The binder covers a patch near the N-terminus of its target, made up of a loop, a short helix and the edge of a strand. The target is a cyanophage baseplate Pam3 plug gp18 domain-containing protein from Bacillota, and the binder is an antibody Fv, numbered sequentially along each chain. Every structure and binding effect described here is computed rather than measured.

Target sequence: MKNEYIPIDKELCPYEFSIQIGVELFRIEVLYNDVGDFFSVSLYREEEALVLGEKLVYGVPLFADMYTQAFPAPTIVPLDESGEENTVTYDNLGDSVFLVVDNQ

Starting design: VH: QVQLVQSGAEVQKPGASVKVSCKASGYDLEDYSINWVRQATGQGLEWMGWMEVRLNMFGYAQKFQGRVTLTRNTSISTAYMELTSLRSEDTAVYYCATTPADYYRDTNYFLYWGQGTLVTVSS VL: DIQLTQSPSSLSASVGDSVTITCRASQGRKSNLAWYQQRPGKVPEVLIYATNTLGSGVPSRFSGSGSGTDFTLTISSLQPEDVATYYCQKYSSFHNTFGQGTRLEIK

Computed backbone of the complex, before any changes:
């Protein structure tokens, strides 16, 4: 099975991009908190904020509470598929830890 | 080998829109990012935006937010850039460019460039 | 956004000279900086990527160096065909920034 990832550019934070999730187009804003060494994301549809400031936590699916449609949404999870990492940090995001996508 | 072939030169009036195409051959369009860069005569390079084709993931430079739209048609290996509300300062050569294969590992310099499309906005 | 400032804006040098062009990024820790050559009437071509890695087929008289926010392109033993405008670029999957360019002329 082919692994798909959403790339993150940690040096650009804060920044945003648009992406299709399921059949809908969304906008994601990415922030980095250098005091706590963590990333957070906000999810928008058009101009409506659906999720604000959700922390990237290793192994925890993003946006899990936002299933408002009958259609399945892909799961987005910060993971190191080698299994050697257990946290999301500035140093490992985009190097060993990735936002893994299951588009099924 | 890898080729990016762009649509021909355009002349437009202020307030109109233009859509430039970029057809890829020699590689799978879905495996790479497409970037758009413009250059006014005698001026420097100005990045406009990017698209990761497989995920339909895209973003725009702040300057062009609201006027540029990037799209693609994978069945004909073609990416598109549309710029709306044209002004005379939008007169430039517009390039598409691709990155090397490994886009998510920060190796995203522009290896292959289209030939450029001159867009002239005359008032 | 990351901003890139090149110095000088233009320069004039003789065949055989060694010239240095600098590029300063407003922020960043990675070596994701490229240098491009654009000869008159041509499309840009990559010379250097990852700060100091020479592109395929690029003459060894071109070299790159730098770290953090300060980067240089050096052209040793300048040749007549090196007449071009040179651009630095800080690249990523989501955002790219070009320096304003440095025009090189041969006297």
């Amino acid at each position: 099975m082919k692994n798909e990832y959403i790339p993150i550019d940690k040096e650009l934070c804060p920044y945003e991009f648009s992406i299709q999730i399921g059949v809908e187009l969304f906008r994601i804003e990415v922030l980095y908190n250098d005091v706590g060494d963590f990333f957070s994301v906000s999810l928008y549809r058009e101009e409506e904020a659906l999720v604000l400031g959700e922390k990237l936590v290793y192994g925890v699916p993003l946006f899990a509470d936002m299933y408002t449609q009958a259609f399945p949404a892909p799961t987005i999870v910060p993971l190191d598929e080698s299994g050697e990492e257990n946290t999301v940090t500035y140093d490992n995001l985009g190097d060993s830890v990735f936002l893994v996508v299951d588009n099924q | 080998q890898v080729q990016l072939v762009q649509s021909g030169a355009e002349v437009q009036k202020p307030g109109a829109s233009v859509k430039v195409s970029c057809k890829a051959s020699g590689y799978d369009l879905e495996d790479y990012s497409i970037n758009w860069v413009r250059q006014a005569t005698g001026q420097g390079l100005e990045w406009m935006g990017w698209m990761e084709v497989r995920l339909n993931m895209f973003g725009y430079a702040q300057k062009f937010q609201g006027r540029v739209t990037l799209t693609r048609n994978t069945s004909i290996s073609t990416a598109y850039m549309e710029l709306t509300s044209l002004r005379s300062e939008d007169t430039a050569v517009y390039y598409c460019a691709t990155t090397p294969a490994d886009y998510y590992r920060d190796t995203n310099y522009f290896l292959y460039w289209g030939q450029g499309t001159l867009v002239t906005v005359s008032s | 956004d990351i901003q890139l400032t090149q110095s000088p804006s233009s320069l004039s040098a003789s065949v055989g000279d060694s010239v240095t062009i600098t590029c300063r990024a407003s922020q960043g820790r990675k070596s994701n900086l490229a240098w491009y050559q654009q000869r008159p009437g041509k499309v840009p071509e990559v010379l250097i990527y990852a700060t100091n890695t020479l592109g395929s087929g690029v003459p060894s008289r071109f070299s790159g160096s730098g770290s953090g926010t300060d980067f240089t392109l050096t052209i040793s033993s300048l040749q007549p065909e090196d007449v071009a405008t040179y651009y630095c670029q800080k690249y990523s999957s989501f955002h790219n920034t070009f320096g304003q360019g440095t025009r090189l002329e041969i006297k």

The first round changes F to H at light-chain position 94, where the phenyl ring rests against target P7, I8, D9 and Y15. Is predicted binding preserved, improved or reduced?

Improved, and the variant becomes the parent, the best design so far on which the next substitutions are made. The histidine keeps those contacts, reaches target F17, and hydrogen-bonds to Y15 and the backbone of P7. A ring with polar nitrogens probably suits this partly polar site better than a hydrocarbon ring.

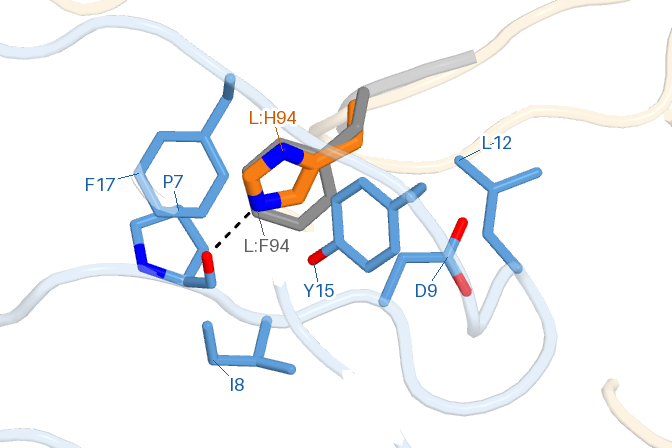
F to H at light-chain position 94, with the old side chain gray, the new one orange, and target residues including P7, D9 and Y15 blue. Dashes in these pictures mark polar contacts in a single prediction; some don't hold up in repeat predictions, and the text doesn't count them.

Next come L to I at heavy-chain position 55, Q to S at light-chain position 27 and H to L at light-chain position 94. The original leucine pairs its backbone with target Q20, the glutamine grazes E11, and the histidine bonds to P7 and Y15. Do these substitutions reduce binding?

No, predicted binding holds, and the parent stays. The isoleucine only brushes target I19 and Q20, and the serine makes no lasting contact. Light-chain L94 covers target P7, I8, D9 and Y15 without hydrogen bonds, which suggests that packing can suffice there in this combination.

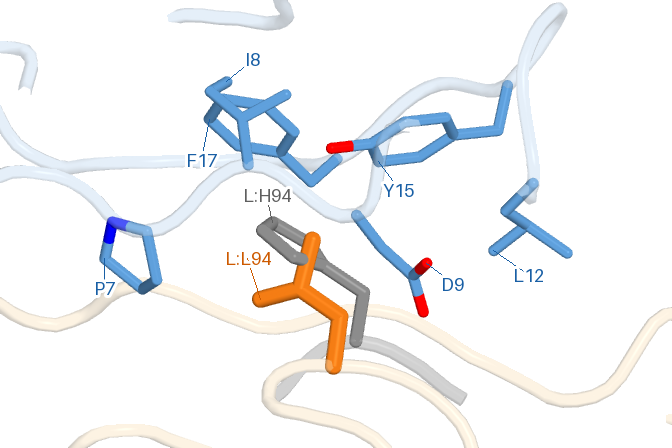
H to L at light-chain position 94, beside target P7, I8, D9 and Y15.

This round combines L to W at heavy-chain position 55, N to H at heavy-chain position 56 and H to S at light-chain position 94. In the parent, the first two positions hydrogen-bond to target Q20, and the third lies against P7 and Y15. How does the variant stack up against the parent?

Far behind on predicted binding, with no reliable placement on the target. Adding bulk near the strand while removing a ring near the loop may disturb both regions, but no single substitution can be blamed.

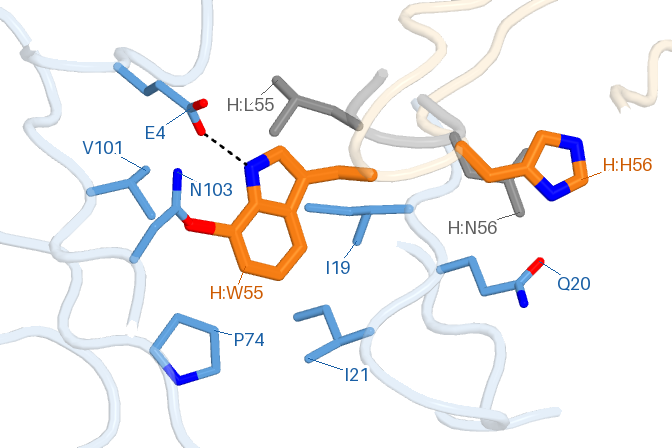
L to W at heavy-chain position 55 and N to H at position 56, near target I19, Q20 and I21.

Heavy-chain R54 forms a salt bridge with target E4, while heavy-chain F58 pairs its backbone with target S18 and leans on S18 and L25. Can R to K at position 54, together with F to G at position 58, be regarded as beneficial?

No, the pair is predicted to be detrimental, and the bound arrangement becomes uncertain. Lysine keeps the charge, whereas glycine removes a packing surface and loosens the backbone. That makes glycine the likelier cause, although it is not tested alone.

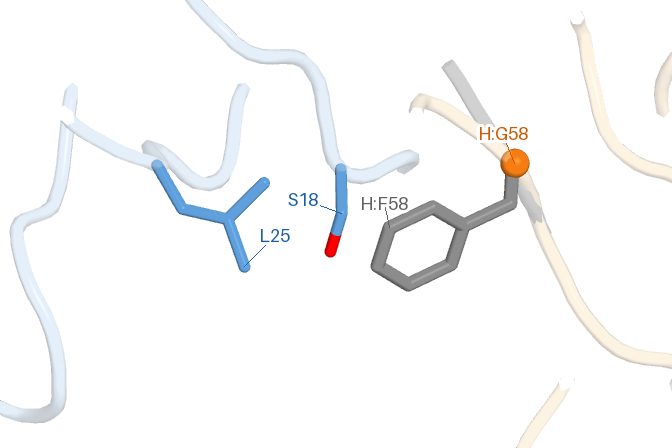
F to G at heavy-chain position 58, laid onto the parent's pose beside target S18 and L25.

Three heavy-chain substitutions follow: F to M at position 58, Y to L at position 103 and Y to R at position 104. The phenylalanine lies on target S18 and L25, and both tyrosines meet target Y5, the first lightly and the second through a backbone hydrogen bond. Does this set disrupt association?

No, modelled association is promoted, and all three pass into the new parent. The methionine keeps the strand contacts, the leucine settles against target Y5, and the arginine touches Y5 and F98 while forming a salt bridge with E81. The added packing and charge pairing may explain the gain, but the credit belongs to the set.

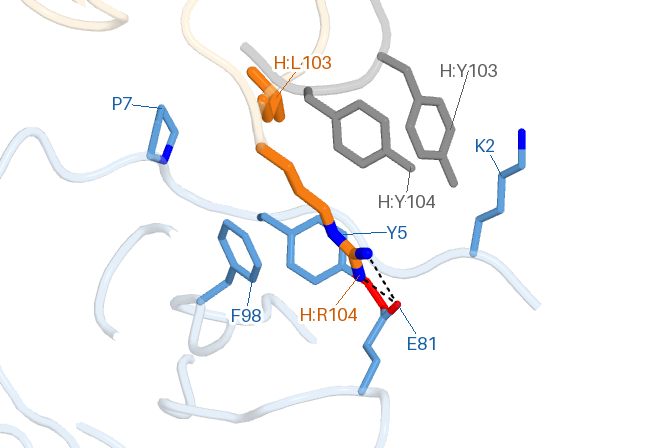
Y to L at heavy-chain position 103 and Y to R at position 104, with target Y5, E81 and F98.

Now the heavy chain receives M to F at position 58, over target S18 and L25, and N to Q at position 108, which has no regular target contact. What is the verdict: a help, a hindrance or neither?

A predicted hindrance, so the parent stays. Neither position changes its contacts. Elsewhere, heavy-chain R104 loses target Y5, E81 and F98, while heavy-chain D31 gains a salt bridge with target K2. This exchange may be unfavorable, though neither substitution clearly accounts for it.

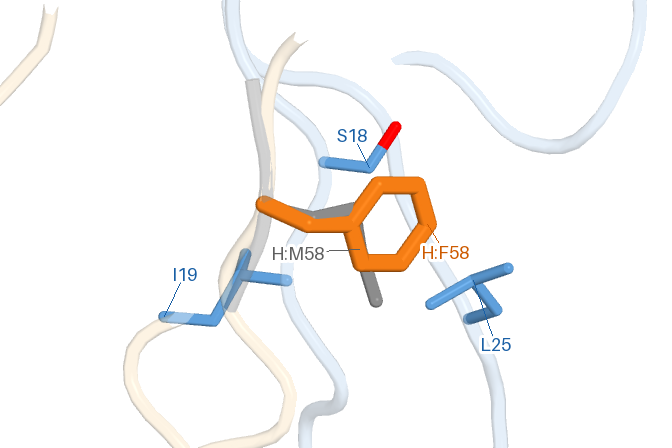
M to F at heavy-chain position 58, beside target S18, I19 and L25.

Heavy-chain E52 makes no consistent contact with the target. Is binding preserved, improved or reduced following E to T at position 52?

Greatly reduced, by prediction. The threonine touches target E4, the binder shifts, and heavy-chain N56 loses its hydrogen bonds and packing with target Q20. The glutamate may help hold its loop in a shape that fits the strand.

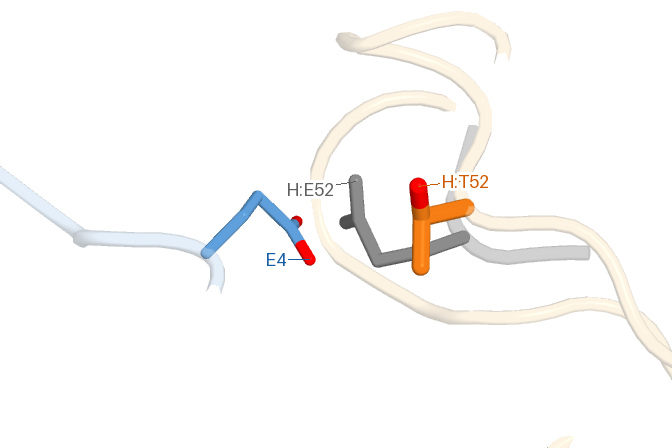
E to T at heavy-chain position 52 near target E4, with the parent laid onto the new pose.

Heavy-chain M57 nestles among target I6, P7, F17 and I19. Does M to T at position 57 reduce binding?

Yes, predicted binding falls sharply. Threonine retains target F17 and I19 but loses I6 and P7. Its short, partly polar side chain seems unable to span this hydrophobic patch from strand to loop.

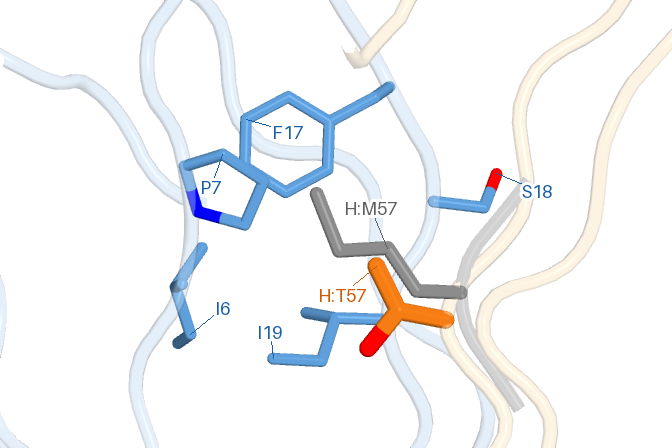
M to T at heavy-chain position 57, among target I6, P7, F17 and I19.

The same hydrophobic patch is the setting for M to Y at heavy-chain position 57. How does this variant compare with the parent?

It comes in behind on computed binding. Tyrosine keeps the methionine's partners and adds a hydrogen bond to the backbone of target Y5. However, heavy-chain N56 loses a hydrogen bond to target Q20, and heavy-chain M58 leaves target L25. The rigid ring probably fits at its neighbors' expense, where flexible methionine can adapt.

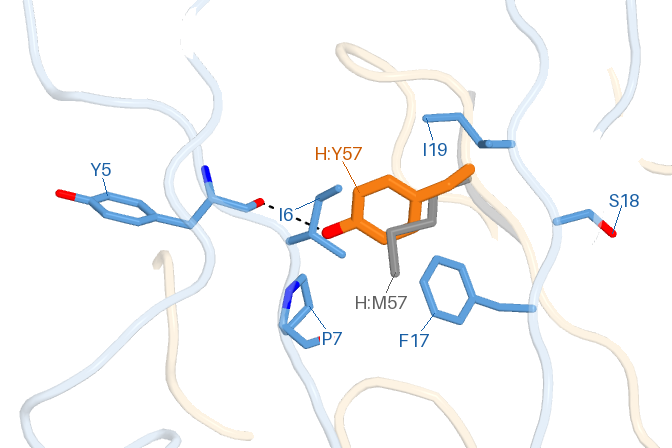
M to Y at heavy-chain position 57, with target Y5, I6, P7, F17 and I19.

Light-chain R29 only skims target E11 and Y90. Can R to I at position 29 be counted as beneficial?

No, it is expected to be detrimental. Isoleucine finds no stable contact. Lost attraction to the acidic target E11 or an altered loop shape could matter, but such faint contacts do not settle the cause.

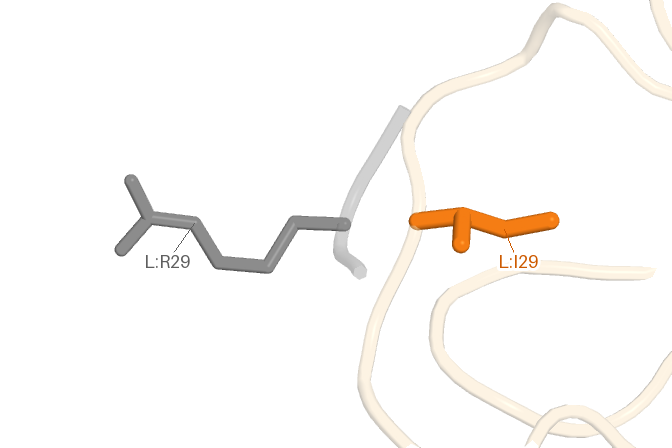
R to I at light-chain position 29, with the parent laid onto the new pose and no target residue close enough to draw.

This round pairs M to F at heavy-chain position 58 with S to L at light-chain position 93. The methionine lies on target S18 and L25, and the serine on P7. Does the pair disrupt association?

No, predicted association is strongly promoted, and this becomes the parent. The phenylalanine keeps the strand contacts, while the leucine presses against target D9 and makes a backbone hydrogen bond to it. Heavy-chain W50 now reaches target F17, and heavy-chain E52 and L55 reach target P7, although heavy-chain R104 loses its partners. A closer fit around the hydrophobic patch is plausible. The earlier setback with this same phenylalanine substitution points toward the leucine, but neither is isolated.

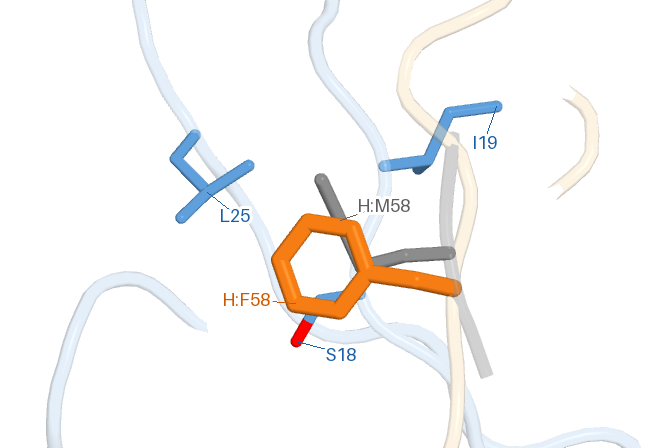
M to F at heavy-chain position 58, with target S18, I19 and L25.

Consider F to G at heavy-chain position 58, S to T at light-chain position 31 and L to V at light-chain position 93. The phenylalanine covers target S18 and L25, the serine has no regular partner, and the leucine holds target D9. Are they a help, a hindrance or neither?

A large predicted hindrance, and no dependable pose emerges. Both variants with glycine at heavy-chain position 58 fare poorly, which casts suspicion on it, though each carries other substitutions.

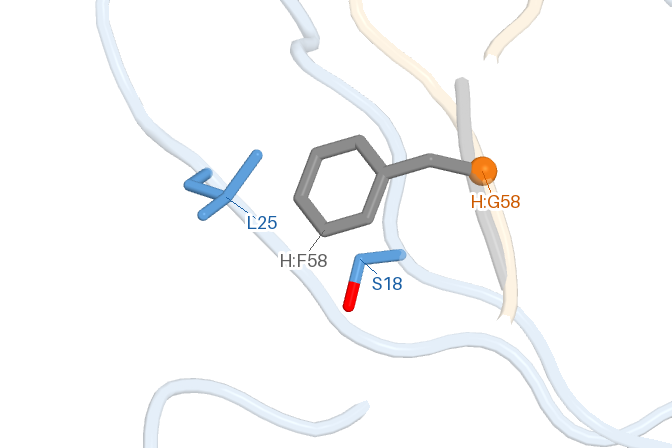
F to G at heavy-chain position 58, superimposed on the parent's pose near target S18 and L25.

Heavy-chain N56 hydrogen-bonds to target Q20 through both backbone and side chain. Is binding preserved, improved or reduced after N to F at position 56?

Preserved, as modelled, and the parent is retained. The backbone bond survives, and the ring lies across target Q20 and L25. This packing may offset the lost side-chain bond.

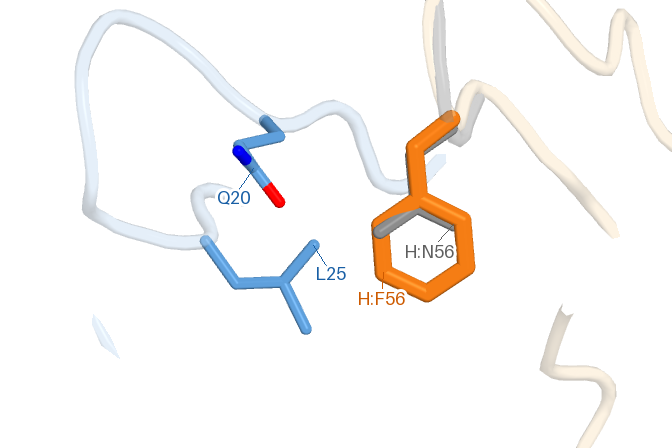
N to F at heavy-chain position 56, beside target Q20 and L25.

Another round makes W to K at heavy-chain position 50, L to P at light-chain position 93 and H to D at light-chain position 94. The tryptophan touches target F17, the leucine D9, and the histidine P7, D9 and Y15. Do these substitutions reduce binding?

Yes, predicted binding drops steeply, and the binder cannot be placed with confidence. Any of them could contribute: lysine brings charge to a hydrophobic contact, proline restricts the backbone and lacks an amide hydrogen, and aspartate may repel target D9.

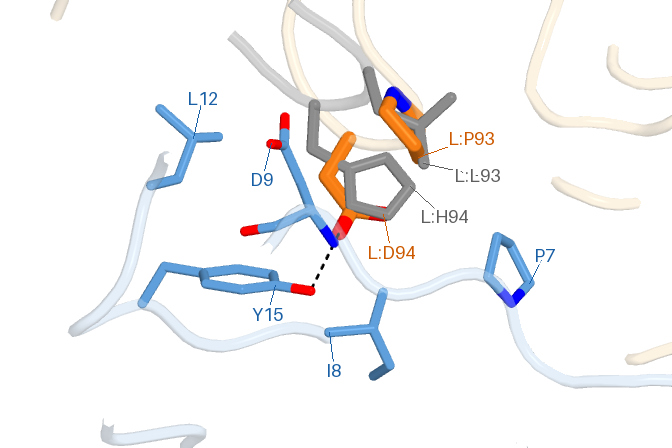
L to P at light-chain position 93 and H to D at position 94, near target P7, D9 and Y15.

In the current parent, heavy-chain R54 has no persistent target contact. How does R to L at position 54 stack up?

Far behind the parent in predicted binding. The leucine meets target E4, while heavy-chain W50, E52 and L55 lose their contacts with target F17 and P7. A nonpolar residue beside an acidic one may remove a useful attraction and reseat the loop.

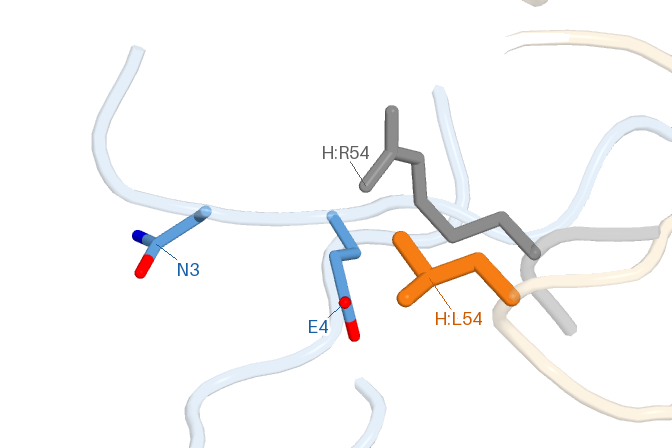
R to L at heavy-chain position 54, near target N3 and E4.

Light-chain S92 hydrogen-bonds to target D9. Can S to T at position 92 be regarded as beneficial?

No, it is predicted to be inconsequential, and serine stays. Threonine makes the same bond, so the shared hydroxyl appears to be what counts.

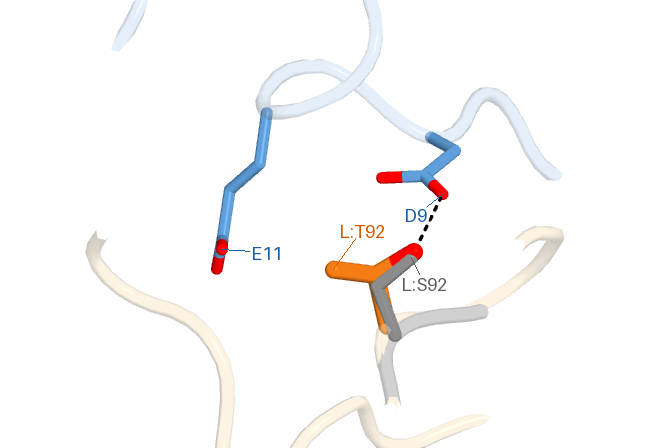
S to T at light-chain position 92, beside target D9 and E11.

Take F to L at heavy-chain position 58, where the ring covers target S18 and L25, with L to F at light-chain position 93, where the leucine meets target D9. Does this exchange disrupt association?

Yes, modelled association is severely disrupted. Heavy-chain L58 keeps its backbone bond but loses the packing, while light-chain F93 keeps target D9 and adds P7. Heavy-chain W50, E52 and L55 again lose target F17 and P7. Poorer strand coverage, crowding by the new ring, or both could be responsible.

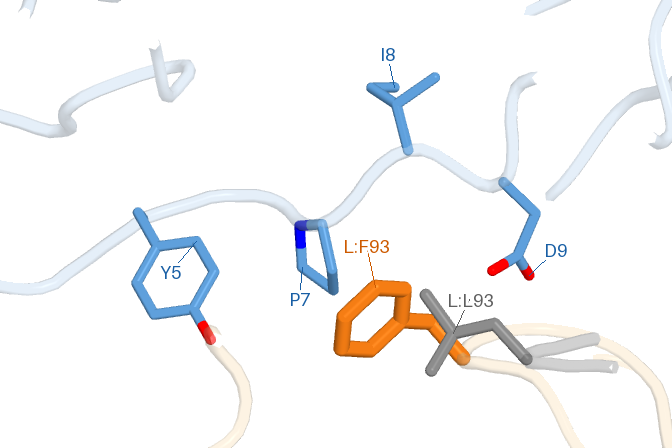
L to F at light-chain position 93, with target Y5, P7, I8 and D9.

The best design comes from round eleven and is predicted to bind far better than the start, with a confidently modelled interface. Its heavy chain carries Y to L at position 103 and Y to R at position 104, and its light chain carries S to L at position 93 and F to H at position 94.

Final design: VH: QVQLVQSGAEVQKPGASVKVSCKASGYDLEDYSINWVRQATGQGLEWMGWMEVRLNMFGYAQKFQGRVTLTRNTSISTAYMELTSLRSEDTAVYYCATTPADLRRDTNYFLYWGQGTLVTVSS VL: DIQLTQSPSSLSASVGDSVTITCRASQGRKSNLAWYQQRPGKVPEVLIYATNTLGSGVPSRFSGSGSGTDFTLTISSLQPEDVATYYCQKYSLHHNTFGQGTRLEIK

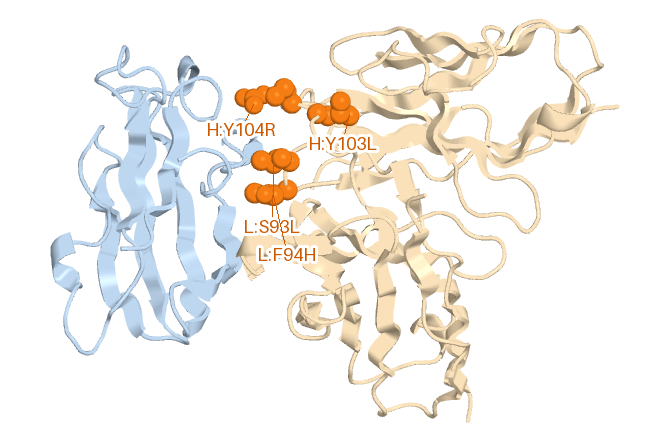
The final complex, with the target pale blue, the binder pale orange and side chains that differ from the start as orange spheres.

The predictions favor a binder that pairs its backbone with target S18 and Q20 while covering the hydrophobic patch of I6, P7, F17 and I19. On the heavy chain, that means long, flexible methionine at position 57 and a side chain at position 58 that reaches target L25, as phenylalanine and methionine do. Heavy-chain position 56 accepts asparagine or phenylalanine. On the light chain, the favored arrangement around target D9 and Y15 is a hydroxyl at position 92, leucine at 93 and histidine at 94.

The predictions disfavor threonine or tyrosine at heavy-chain position 57, and combinations that put glycine at heavy-chain position 58 or proline and aspartate beside target D9. They also favor keeping heavy-chain E52 and R54 and light-chain R29, charged residues whose replacement lowers predicted binding even when they scarcely touch the target.